The starting design is a 63-residue minibinder whose two helices lie along the helices of ribosome-recycling factor from Buchnera aphidicola subsp. Baizongia pistaciae.

Target: MERIKNFTSSKMDHCVHMFVNQLNTLRSSRASPSILDTILIDYLGQKIQLKKLSNIIVENVNTLRITLFDPKIKNNVEKAIISSKLDLIPIFINNYFQIKIPVLTEERRLQLIKLAKKMAENSRICIRNIRRLSNEKIKLFLKDKIISSDKERRLQHEVQDITNSYMEKINVILSKKEKDLLK

Starting design: MSKFEEKYDLYMSLKNAGIQVILYLLEKGENKEGEKLMDEVFKKSEEVQKVVFKDAEKEINAI

All structures and effects described here come from a predictive model, and real binding may differ. Each candidate adds substitutions to the parent sequence, the best design so far.

Candidate 1 makes Y8F, E27D, F42M and F53V. Y8 touches target C15, M18 and C126, E27 sits near like-charged target D87, F42 covers target L115, K118, M119 and N122, and F53 meets target C126, N129 and I130. Should we expect binding to change?

Prediction: It stays about level, and the parent sequence stands. F8 adds target H14 and D27 pairs with target R108, while M42 keeps only target K118 and V53 meets target N129 and L133. Better charge pairing may offset thinner packing.

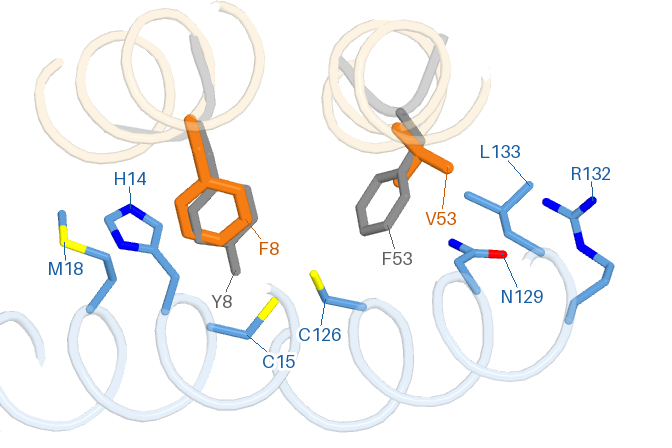
Y8F and F53V near target C15, M18, C126 and N129, with old side chains gray, new ones orange and target residues blue. Only one of the repeated predictions is pictured each time, with dashes for its possible hydrogen bonds; only those that persist from model to model count as bonds in the text.

Candidate 2 tries N16Y, L23H, E46D and I63V. N16 hydrogen-bonds to target Q22, L23 rests on target L115, E46 on target I125, and I63 on target R3 and K137. Is this bad news for binding?

Prediction: Yes, binding suffers. Y16 moves to target T25, H23 makes only glancing contact, D46 keeps target I125, and V63 trades target K137 for I4. Losing the hydrogen bond and the leucine's hydrophobic contact could both matter.

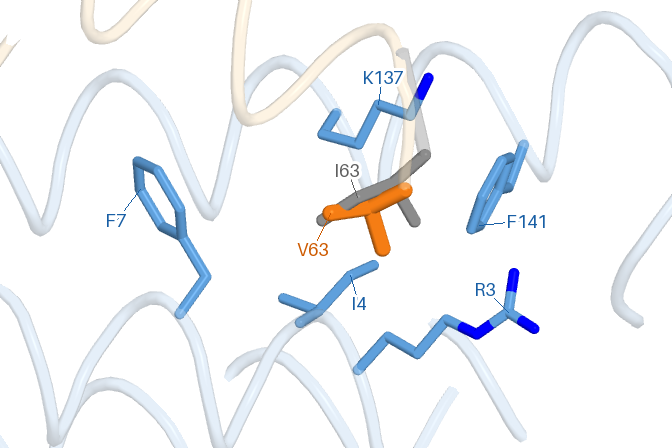
I63V beside target R3, I4 and K137.

Candidate 3 brings K15L and L26F. K15 hydrogen-bonds to target N122, and L26 leans on target Q111. Gain, loss or no real change?

Prediction: Gain, and this becomes the parent sequence. L15 just grazes target Q22 and N122, while F26 stays on target Q111. The contacts don't explain the improvement, though removing a charge from the interface may lower the cost of shedding water.

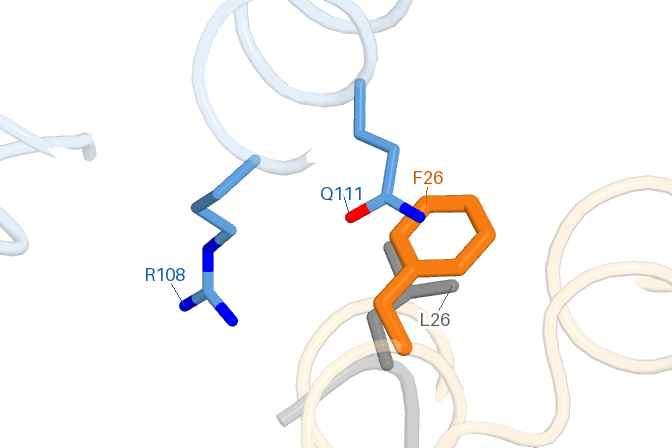
L26F beside target R108 and Q111.

Candidate 4 combines E27Q, F42I, E46M and F53Y. E27 now skims target R108, F42 covers the patch around target M119, E46 touches target I125, and F53 meets target C126, N129 and I130. Will binding hold or change?

Prediction: It changes, much for the worse. I42 loses target M119 and N122, Y53 moves toward target L133, and Q27 and M46 hardly engage. The binder shifts and loses contacts with target K11, perhaps because its second helix no longer seats as before.

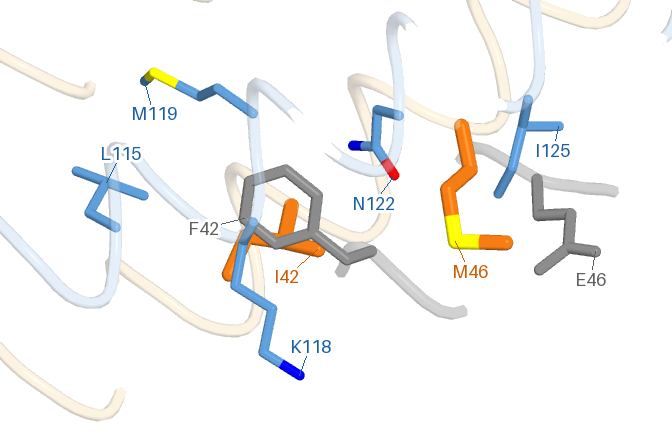
F42I and E46M among target L115, K118, M119, N122 and I125.

Candidate 5 pairs E27Q with A62K. E27 and A62 only brush target R108 and R3, respectively. Does this hurt binding?

Prediction: No, it's neutral news, and the parent sequence stays. Q27 still brushes target R108 and K62 finds no lasting partner, so there was probably little to lose.

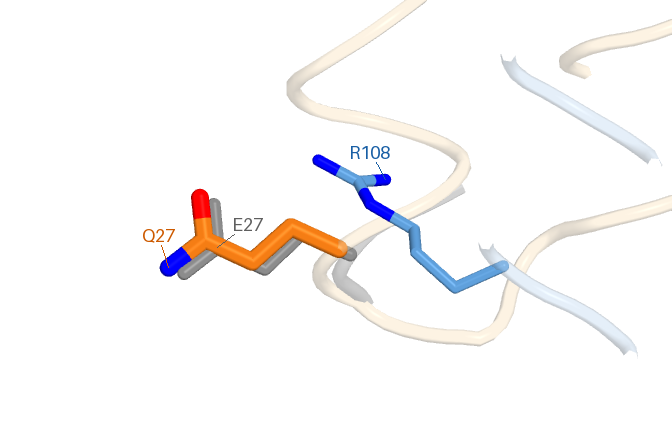
E27Q beside target R108.

Candidate 6 makes F26L and E46Q, where F26 touches target Q111 and E46 touches target I125. Say we build both in: gain, loss or neither?

Prediction: No real change, and neither is kept. Both contacts survive. Since leucine can return to position 26 without apparent cost, K15L is the likelier source of candidate 3's gain.

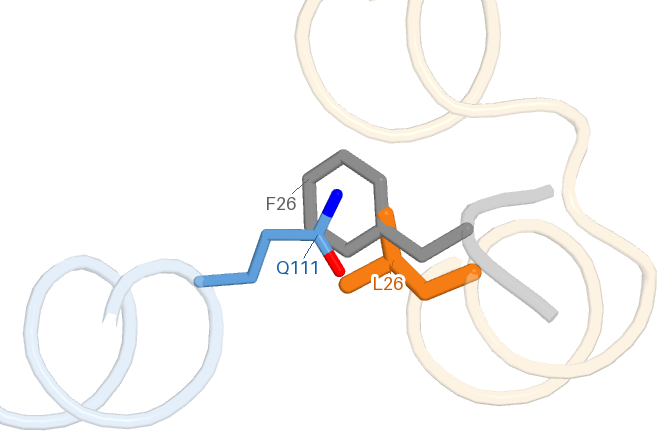
F26L beside target Q111.

Candidate 7 tries K43E and Q49F. K43 has no stable target contact, while Q49 hydrogen-bonds to target N122 and touches target C126. Should binding change?

Prediction: It remains about the same, so the parent sequence stands. F49 lies against target N122 and I125, where its broad ring may compensate for the lost hydrogen bonds.

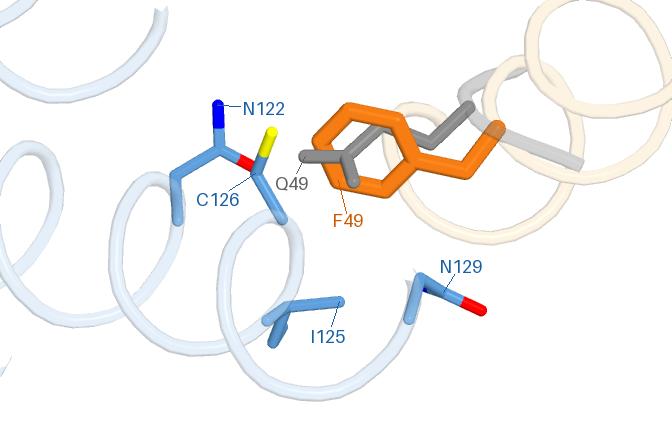
Q49F among target N122, I125, C126 and N129.

Candidate 8 brings E5D, E35H, M38Q and F42I. E5 and E35 form salt bridges with target K11 and K114, respectively, while M38 and F42 share target L115 and K118. Is that trouble for binding?

Prediction: Yes, binding weakens. D5 keeps its bridge, but H35 merely grazes target Q111, Q38 retains only target L115, and I42 only target K118. Binder D39 also loses its bridge to target K118. Eroding this central patch is the likely cause.

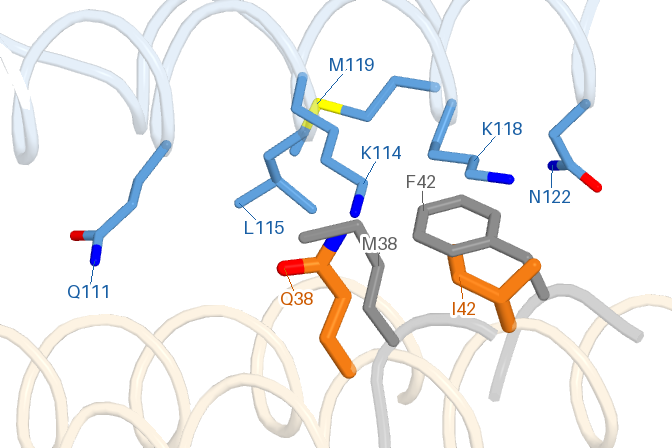
M38Q and F42I among target K114, L115, K118 and M119.

Candidate 9 combines E5W, Y11R, E35K and E59Y. E5 and E59 pair with target K11, E35 pairs with target K114, and Y11 hydrogen-bonds to target N122. Does binding rise, fall or hold?

Prediction: It falls. W5 settles against target F7, K11 and I130, but R11, K35 and Y59 find no steady partners. Removing acids and adding positive charges probably suits this lysine-rich surface poorly.

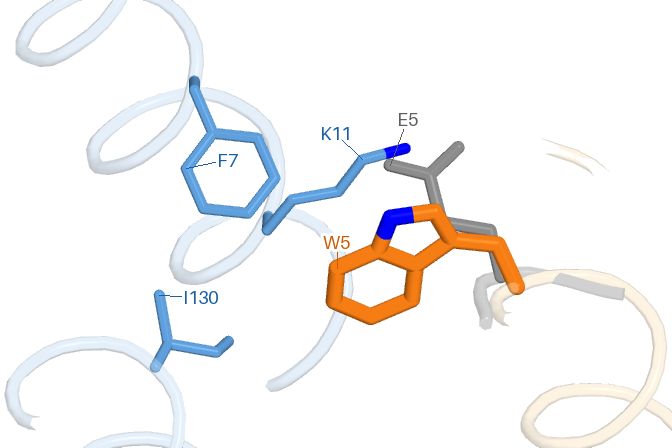
E5W near target F7, K11 and I130, with the old binder overlaid on the new pose.

Candidate 10 makes I19V and F26Y. I19 sits on target L115 and M119, and F26 on target Q111. Should we expect a difference in binding?

Prediction: Very little, and the parent sequence stays. Both positions keep their contacts, and Y26 adds a backbone hydrogen bond with target R108. The smaller valine apparently still reaches the hydrophobic patch.

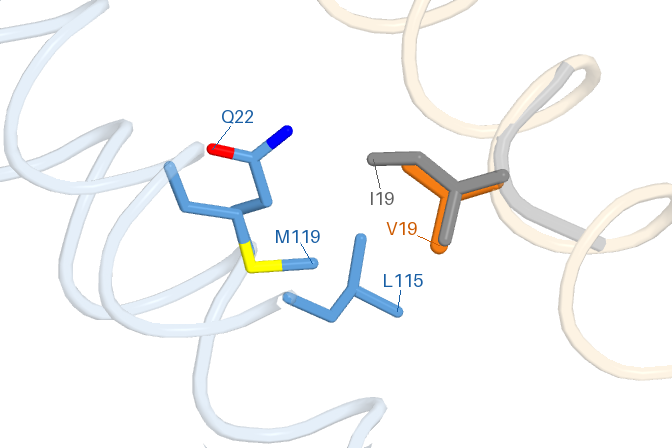
I19V beside target Q22, L115 and M119.

Candidate 11 tries Y11F, E35M, F53M and D55E. Y11 hydrogen-bonds to target N122, E35 pairs with target K114, F53 meets target C126, N129 and I130, and D55 has no regular partner. Is this bad news?

Prediction: No, binding rises, and all four join the parent sequence. F11 rests on target N122, M35 on target Q111 and K114, and M53 on target C126 and N129, while E55 stays free. Binder A56 also reaches target F7. Better hydrophobic fit is plausible, but no single substitution can take the credit.

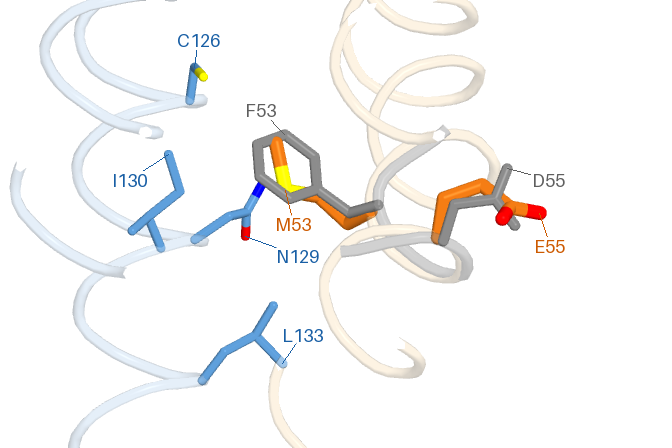
F53M and D55E with target C126, N129, I130 and L133.

Candidate 12 pairs M38W with Q49N. M38 spans target K114, L115 and K118, and Q49 now hydrogen-bonds to target N122 and C126. Gain, loss or no real change?

Prediction: Loss. W38 keeps the same partners, but binder M35 and D39 lose theirs, and the shorter N49 scarcely reaches the target. Crowding by tryptophan, lost reach or both may be responsible.

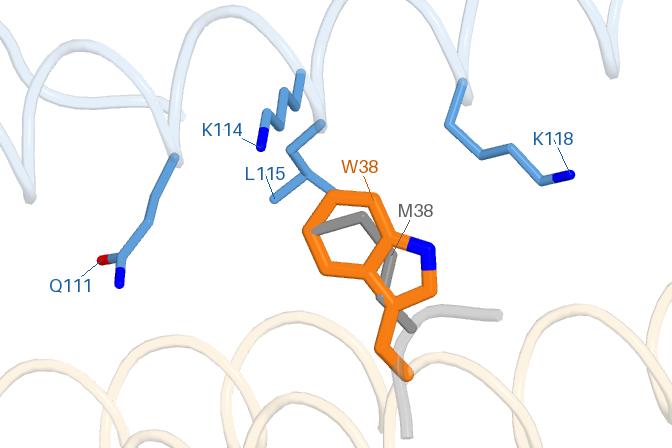
M38W among target Q111, K114, L115 and K118.

Candidate 13 brings N31D and A56Y. N31 hydrogen-bonds to target E107 and Q111, and A56 touches target F7. Is binding left intact or changed?

Prediction: Essentially intact, and neither is kept. Y56 adds packing with target K11, I130 and L133 and a hydrogen bond to target S134. However, D31 faces like-charged target E107, and binder E59 loses its salt bridge. These effects may cancel.

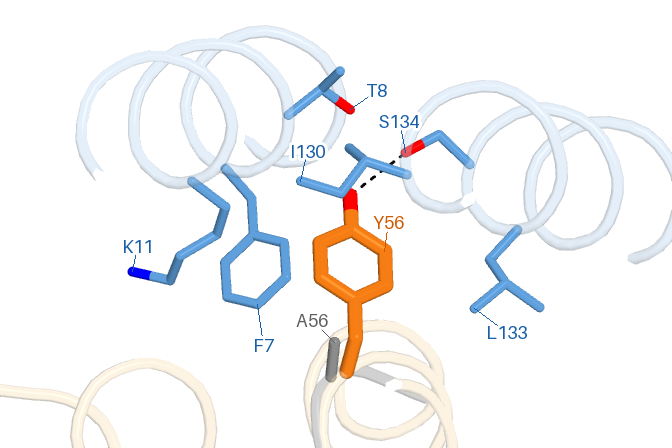
A56Y among target F7, K11, I130, L133 and S134.

Candidate 14 makes A56D and E59D. A56 lies against target F7, and E59 pairs with target K11. Does binding suffer?

Prediction: Yes, it does. D56 only skims target L133, D59 disengages, and binder I60 and N61 lose backbone hydrogen bonds with target K137. A charge beside hydrophobic residues, together with a shorter acid, may loosen this end of the helix.

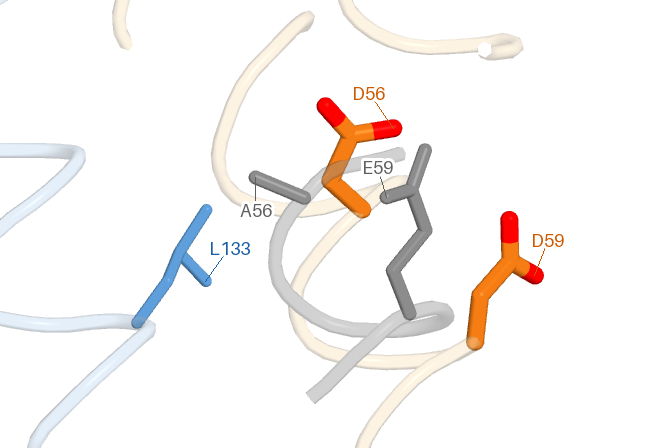
A56D and E59D with target L133, the old binder overlaid on the new pose.

Candidate 15 combines E5A, Q49L, E59L and I60T. E5 and E59 pair with target K11, Q49 hydrogen-bonds to target N122 and C126, and I60 nestles among target F7, L133, S134 and K137. Say we make all four: gain, loss or neither?

Prediction: A large loss. The salt bridges vanish, L49 packs without hydrogen bonds, and T60 packs only against target F7, though its backbone hydrogen bond survives. Losing charge pairing and hydrophobic cover together probably explains the drop.

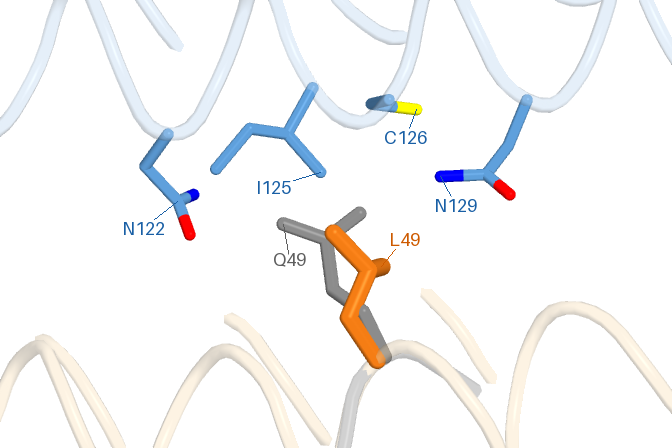
Q49L among target N122, I125, C126 and N129.

The best design is candidate 11, carrying Y11F, K15L, L26F, E35M, F53M and D55E. It is predicted to bind far better than the start, with a confidently modelled interface.

Final design: MSKFEEKYDLFMSLLNAGIQVILYLFEKGENKEGMKLMDEVFKKSEEVQKVVMKEAEKEINAI

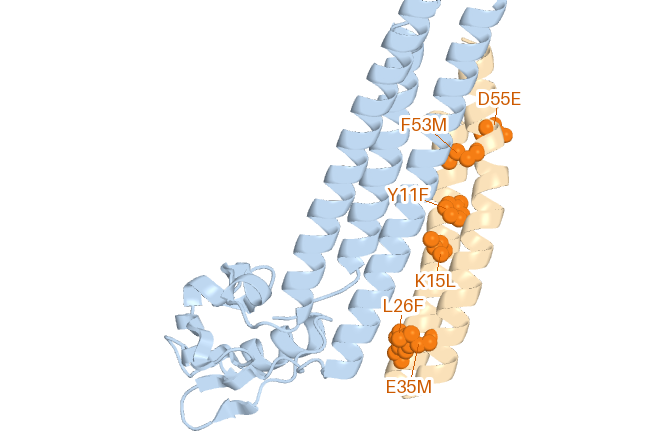
The final complex, with the target pale blue, the binder pale orange and side chains that differ from the start as orange spheres.

For this target, the predictions favor a hydrophobic middle, with binder I19, L23, M38 and F42 gathered around target L115, and I60 covering target F7 and L133 farther along. They also favor leucine at binder position 15 and, as a group, nonpolar residues at 11, 35 and 53. Around that packing, the favored design keeps E5 and E59 facing target K11, D39 facing target K118, and N16 bonded to target Q22. Binder position 49 accepts glutamine or phenylalanine, while 26 and 27 appear forgiving.

The predictions disfavor stripping away both acids near target K11, putting polar residues at binder positions 23, 38 or 60, and introducing tryptophan at 38, isoleucine at 42, asparagine at 49 or aspartate at 56. Each of those came with other substitutions, so treat them as cautions rather than isolated effects.